The starting design was a 72-residue minibinder of two helices, and the predictions could not place it on its target with any confidence. That target was an ANTAR domain-containing protein from Methanothrix.

Target sequence: MLSSKELEDMGKAIEEIGAAKSCITGDVLKEAKRVVLEKSLDAAEIYAAQLTGTDQNTELMRVLKISRKNNLSPEAVAQLLDKLNVIETGRW

Starting binder sequence: NPDIEIVQDKIELVNIFINLFERRYAEVEASGMSRRERRRILRIIREDLRTARRILRYFERILARLEAEAAQ

Modelled complex:
């Protein structure tokens, strides 16, 4: 059985993965981040699903779906999207 | 077991980022950027990988405990 402490500690650990210096994001990831912070993870998932011309296994959709299922905070998800954008754009 | 599913989902998330960090590491190694810039970026990626792998081991320990409890 997971304790409340373990749930909290796992959430903080996910935040460590997303913790990086802010960088200029691509337009798609910047808008997804905005939707996460200003609306909801559900709305961000709808936005991401409307995108075309990308691989159907895009990392954005995978991150958003897992984050929603796991009830990650909007702030934690925004940090993961920032890290994802740095990785995909190559701007370090 | 819902607790096991929760931890498995978190492990999947961490693995997504580990795979991305490993892919980017290889791309930066093969890049035409300056030696100094490449060294700086690879150091950052190695630090991120170290953190993510530590977190993965932590989640895997929790998962192993939950699986052992479910088998009792």

All structures and binding effects described here were predicted by computation, and none was measured in a laboratory. Each round altered the running best and was judged against it.

## Round 1: K10M

With K10M present, the binder's hold on the target was predicted to tighten greatly. The design now settled into a pose, with its new Met10, on the first helix, against target Met10, Ile14 and Asn70. Methionine is long and flexible like lysine but carries no charge, so it probably suited this largely nonpolar patch better. The variant became the running best.

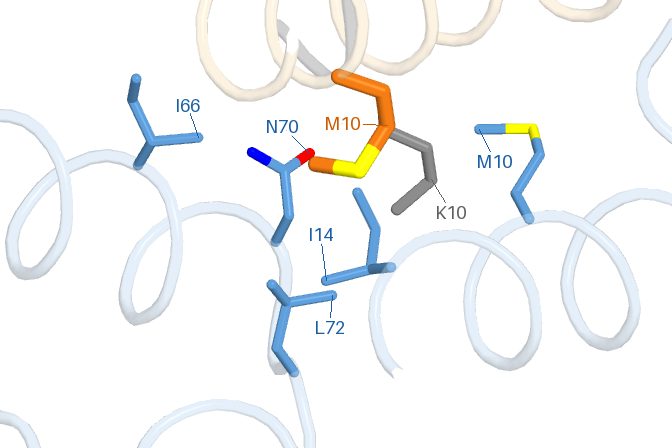
K10M with target Met10, Ile14, Ile66, Asn70 and Leu72, showing the old side chain in gray, the new one in orange and target residues in blue. Dashes in these pictures mark polar contacts in a single prediction; a bond that most other predictions lack is treated as absent in the text.

## Round 2: M10V/F21W

In the M10V/F21W variant, the predicted interaction was weakened, and neither change was kept. The shorter Val10 still touched target Met10 but no longer reached Ile14 or Asn70. Farther along the first helix, Phe21 had rested on target Lys83 and Ile87, whereas Trp21 lay against Ile17, Ala20 and Ser22. Binder Leu13 and Phe59 also lost target Ile14. Either the lost reach or the relocated ring could have been responsible.

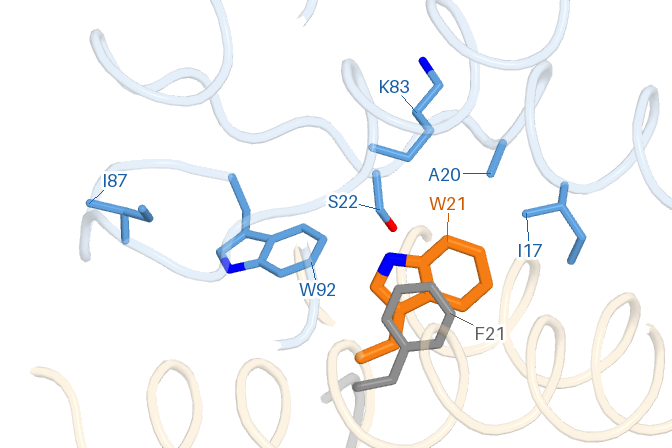
F21W with target Ile17, Ala20, Ser22, Lys83, Ile87 and Trp92.

## Round 3: I6K/V7I

The I6K/V7I form was predicted to grip about as tightly as the running best, which stayed in place. Binder Ile6 had touched only target Leu2, while Lys6 added Leu7, Met10 and a hydrogen bond to Asn70. Next door, Ile7 kept valine's contact with target Met10 but lost Leu2. Some second-helix packing also disappeared, so gains and losses may have cancelled.

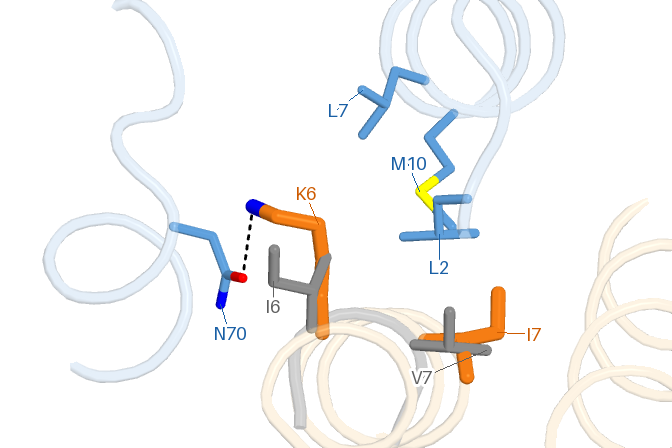
I6K/V7I with target Leu2, Leu7, Met10 and Asn70.

## Round 4: F21Y/I41E

With F21Y/I41E, the computed hold stayed about the same, and the pair was set aside. Binder Tyr21 kept phenylalanine's contacts with target Lys83 and Ile87 and added Trp92. On the second helix, Glu41 leaned on target Trp92 as isoleucine had. Unlike tryptophan, tyrosine is close to phenylalanine in shape, which may explain why it kept the same partners.

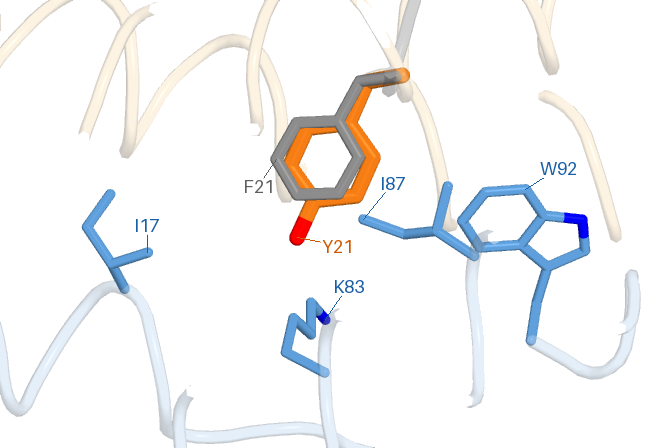
F21Y with target Ile17, Lys83, Ile87 and Trp92.

## Round 5: I6S/I44N

In the I6S/I44N variant, the modelled interaction was strengthened, and both changes were carried forward. Binder Ser6 traded isoleucine's contact with target Leu2 for a hydrogen bond to Asn70. On the second helix, Asn44 stayed against target Trp92 and added a hydrogen bond to its backbone, which an isoleucine side chain cannot make. Binder Phe21 and Asp48 also engaged that tryptophan, although a few contacts elsewhere were lost. The new polar bonds plausibly helped, but neither change was tested alone.

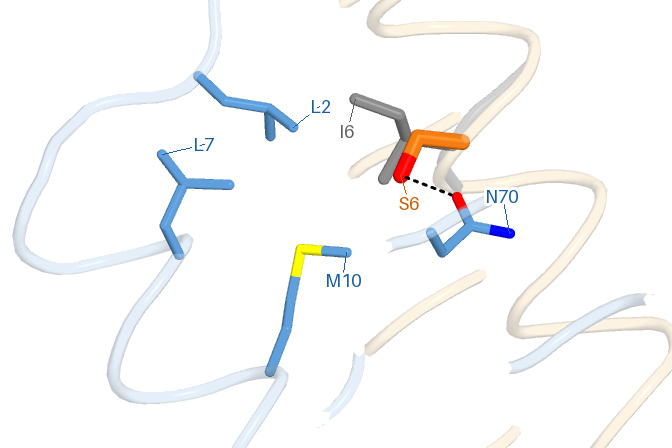
I6S with target Leu2, Leu7, Met10 and Asn70.

## Round 6: E5K/I41V

The E5K/I41V form gripped about as tightly in the prediction and was not adopted. Binder Glu5 had formed a salt bridge with target Lys69, and Lys5 put a like charge there instead. Position 41 only grazed the target, whether as isoleucine or valine. The tolerated charge reversal suggests that this salt bridge contributed little, as is common for ion pairs exposed to water.

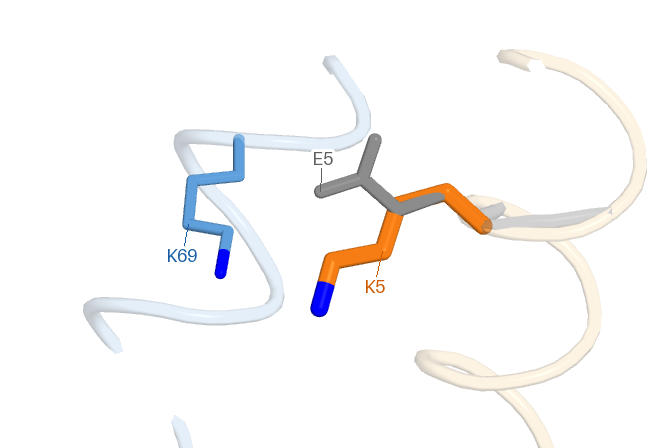
E5K with target Lys69.

## Round 7: P2M/E47A

Once P2M/E47A was introduced, the predicted hold tightened greatly, giving a new running best. Neither position had a steady contact with the target before or after, and binder Ile55 lost its contact with target Glu16, so the contacts did not explain the gain. Alanine favors helices, and an effect on the binder's own structure is one untested possibility.

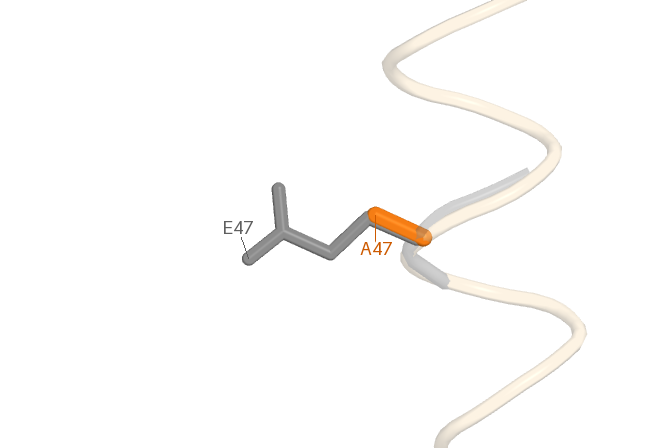
E47A, with no target residue near enough to be drawn.

## Round 8: Y58K

In the Y58K variant, the computed interaction was weakened, so tyrosine stayed. From the second helix, Tyr58 had lain against target Met10, whereas Lys58 found no lasting partner. The salt bridge from binder Arg23 to target Glu59 also went. Aromatic rings pair well with methionine, and the contacts gained elsewhere apparently did not make up for these losses.

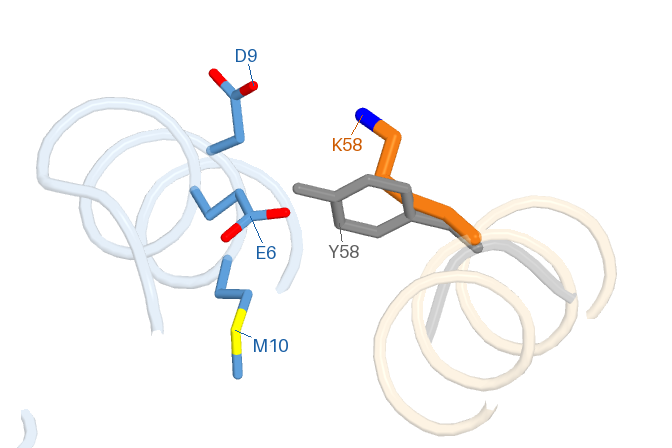
Y58K with target Glu6, Asp9 and Met10.

## Round 9: I62Y

The I62Y form was predicted to grip far less tightly and was dropped. Binder Ile62, one turn beyond Tyr58, had also pressed on target Met10, but Tyr62 merely brushed Glu6. Binder Asp3 lost its contacts with target Met1 and Leu2 as well. The larger ring probably did not fit the space that isoleucine had filled, disturbing the target's nearby N-terminus.

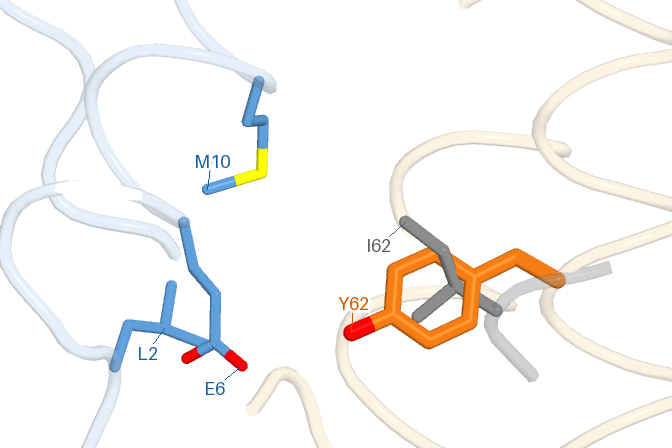
I62Y with target Leu2, Glu6 and Met10.

## Round 10: D3M/I45S

With D3M/I45S, the modelled hold loosened sharply, and the running best stood. Binder Asp3 had touched target Met1 and Leu2 and hydrogen-bonded to the Leu2 backbone, while Met3 kept only the packing against Leu2. Binder Ser45 still met target Trp92, though with less nonpolar surface to offer than isoleucine. The changes affected opposite ends of the interface, and either could have caused the loss.

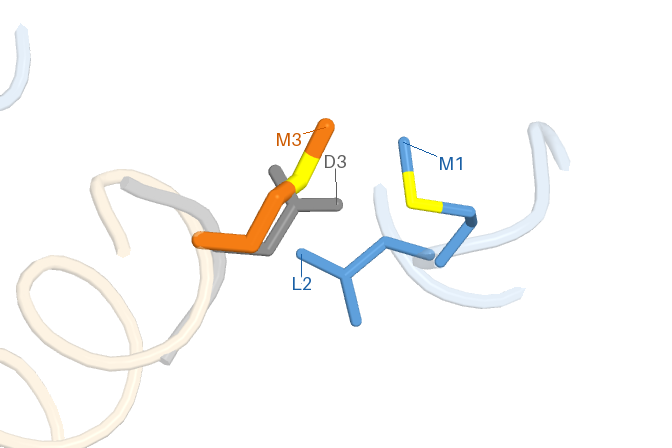
D3M with target Met1 and Leu2.

## Round 11: A47E/E69A

In the A47E/E69A variant, the predicted interaction was greatly weakened, and the pair was discarded. The binder's restored Glu47 formed a salt bridge with target Lys21, while Ala69, near the end of the second helix, lost glutamate's hydrogen bond to the backbone of target Met1. The cost may have come from that lost bond, from undoing part of round 7, or both. A new salt bridge was no guarantee of improvement.

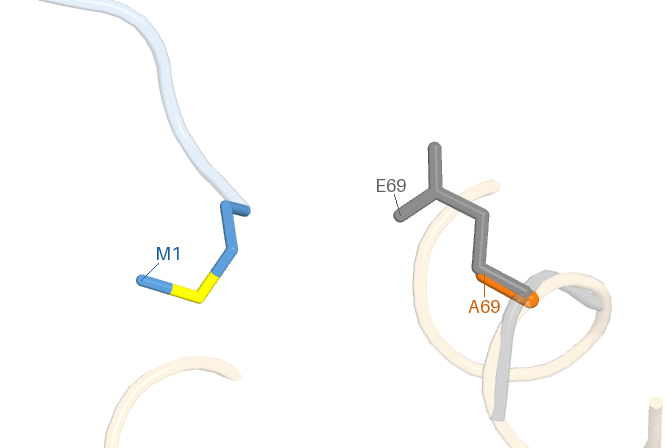
E69A with target Met1.

## Round 12: Y58L

The Y58L form had a far weaker computed grip and was not kept. Binder Leu58 only skimmed target Asp9 and Ala13, giving up tyrosine's contact with Met10, and binder Leu13 lost target Ile14. Since lysine and leucine both missed target Met10, position 58 seemed to need the ring's reach and shape, which hydrophobicity alone did not supply.

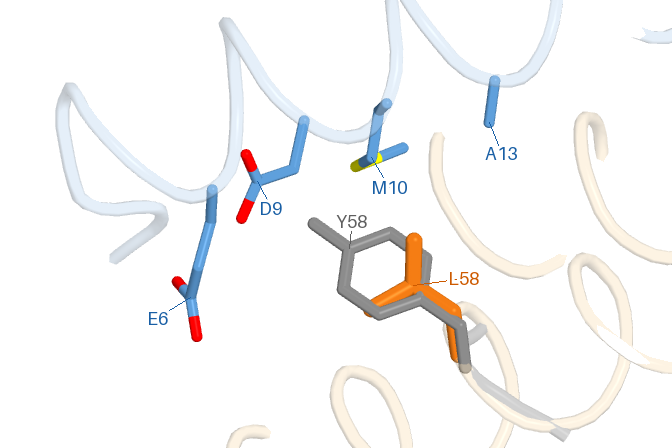
Y58L with target Glu6, Asp9, Met10 and Ala13.

## Round 13: S6I/N44F

With S6I/N44F in place, the hold was predicted to loosen greatly, so Ser6 and Asn44 remained. Binder Ile6 returned to target Leu2 at the expense of the hydrogen bond to Asn70, and Phe44 sat against target Trp92 as asparagine had. Binder Arg24 also lost its bond to the backbone of target Ile87. The result mirrored round 5 in favoring the polar pair, again without separating the two positions.

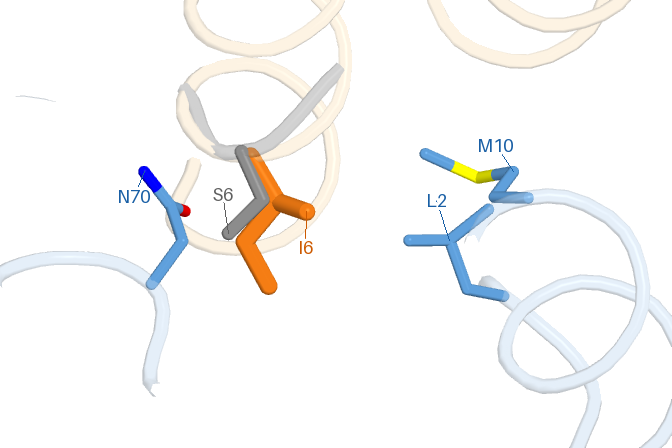
S6I with target Leu2, Met10 and Asn70.

## Round 14: R65Y

In the R65Y variant, the modelled interaction was much weakened, and arginine was retained. Late in the second helix, Arg65 had formed a salt bridge with target Glu6, whereas the neutral Tyr65 made no stable contact. As in round 9, binder Asp3 came away from target Met1 and Leu2. This charge pair may therefore have helped to position the target's N-terminal stretch.

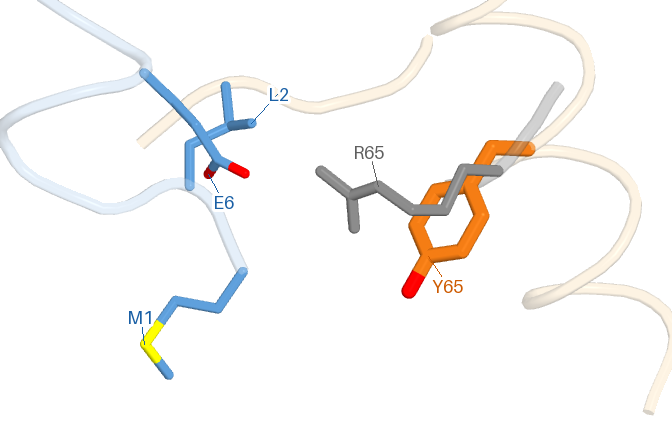
R65Y with target Met1, Leu2 and Glu6.

## Round 15: E5Y/D9T

The E5Y/D9T form was computed to grip far less tightly and was set aside. Binder Glu5 and Asp9 had both formed salt bridges with target Lys69. Tyr5 offered it a hydrogen bond instead, while Thr9 left it, touching target Ile66 and keeping a hydrogen bond to Asn70. Because losing Glu5 had been tolerated in round 6, the likelier cause was losing Asp9, or both negative charges together.

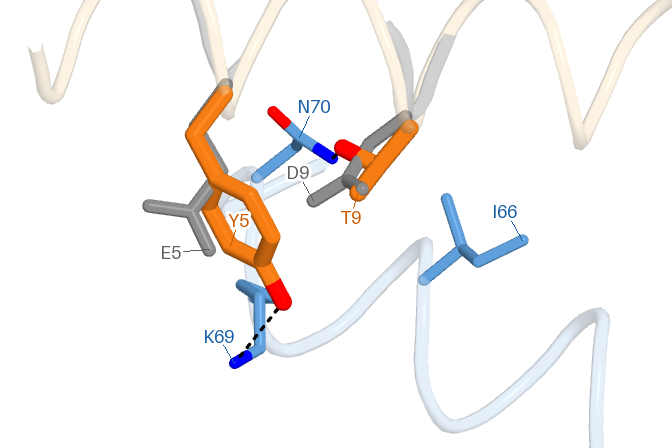
E5Y/D9T with target Ile66, Lys69 and Asn70.

## Round 16: M10A/L66V

With M10A/L66V, the predicted hold loosened markedly, and neither change survived. Binder Met10 had reached target Ile14, Asn70 and Leu72, but Ala10 touched only target Met10. On the second helix, Val66 lost leucine's contacts with target Met1 and Leu2. The hydrogen bond from binder Ser6 to target Asn70 vanished too. Both replacements were probably too short, although their shares of the loss remained unknown.

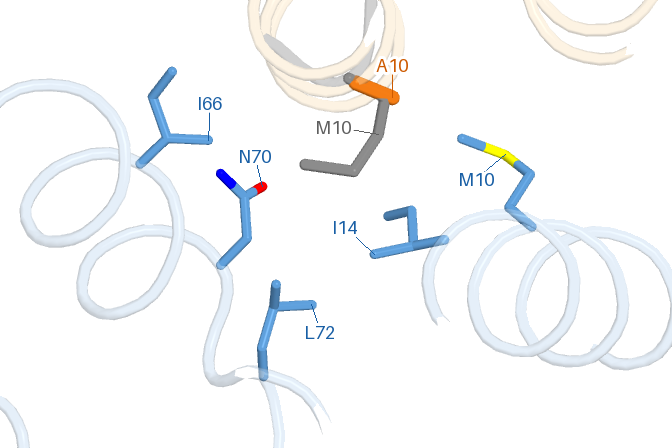
M10A with target Met10, Ile14, Ile66, Asn70 and Leu72.

## Round 17: R24D

In the R24D variant, the computed interaction was greatly weakened, and the change was dropped. From the first helix, Arg24 had hydrogen-bonded to the backbone of target Ile87 and lain against Trp92. Asp24 still touched Trp92, and even hydrogen-bonded to it, but lost Ile87, while binder Glu5, Val7 and Asp9 each lost some packing. Arginine's length and its ability to donate a hydrogen bond to a backbone carbonyl probably mattered here.

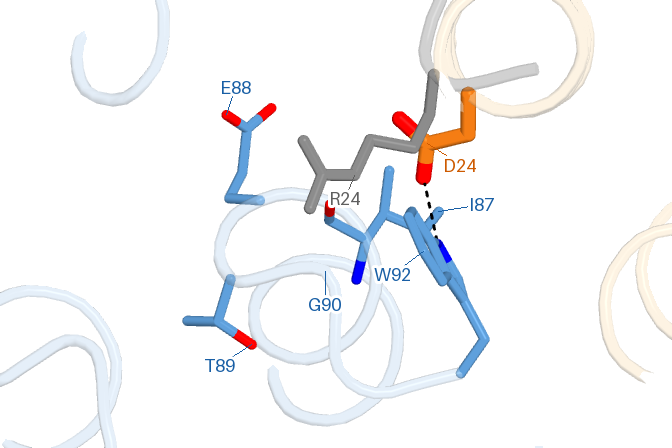
R24D with target Ile87, Glu88, Thr89, Gly90 and Trp92.

## Round 18: S6I/Y58K

The S6I/Y58K form was predicted to grip less tightly and was not adopted. Binder Ile6 again exchanged the bond to target Asn70 for contact with Leu2, and Lys58 left target Met10 and scarcely reached Asp9. The setback resembled that of Y58K alone, hinting that N44F had contributed to the larger loss in round 13.

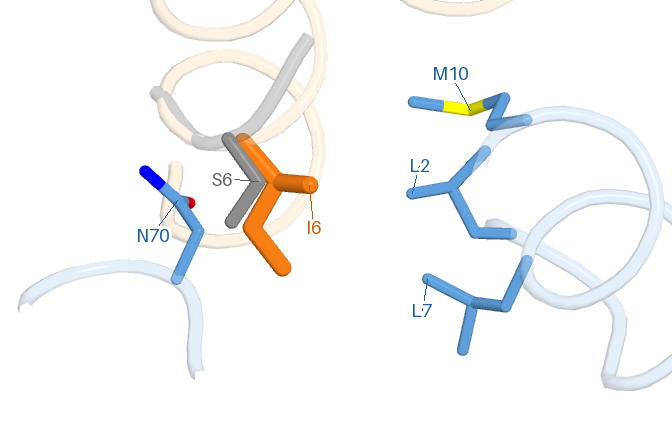
S6I with target Leu2, Leu7, Met10 and Asn70.

## What the predictions favor

The best design overall came from round 7 and carried P2M/I6S/K10M/I44N/E47A. It had a confidently modelled interface and was predicted to bind far better than the start.

Final binder sequence: NMDIESVQDMIELVNIFINLFERRYAEVEASGMSRRERRRILRNIRADLRTARRILRYFERILARLEAEAAQ

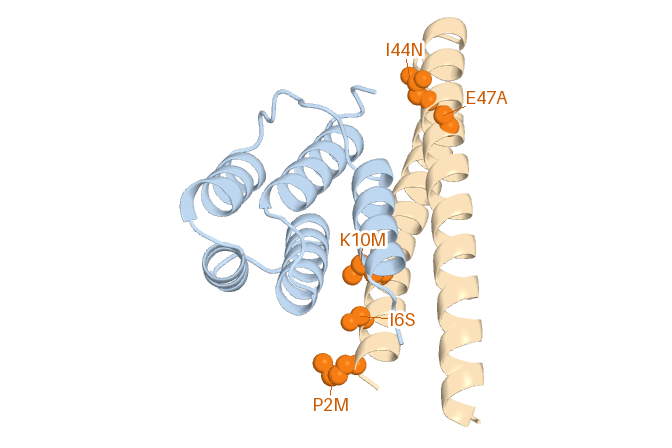
The whole final complex, with the target in pale blue, the binder in pale orange and side chains that differ from the start as orange spheres.

Against this target, the predictions favor a nonpolar core with closely matched side-chain shapes. Single changes support methionine at binder position 10, reaching target Ile14 and Leu72, and tyrosine at 58 and isoleucine at 62, both against target Met10. Binder Leu13 and Phe17 extended this core over target Val63 and Leu80, though neither was varied. Position 21 appeared to accept phenylalanine or tyrosine.

Around the core, they favor arginine at binder position 24 for the target's Ile87 backbone and Trp92, and at 65 for its Glu6. Paired changes give less direct support to the binder's Asp9 facing target Lys69, its Ser6 and Asn44 beside target Asn70 and Trp92, and its Asp3, Leu66 and Glu69 at the target's N-terminus. Binder Met2 and Ala47 were favored together, without steady contacts of their own.

The predictions argue against removing the ring at binder position 58, adding one at 62 or giving up either arginine. Less certainly, they also argue against shortening the side chains at 10 and 66 or leaving target Lys69 without an acidic partner.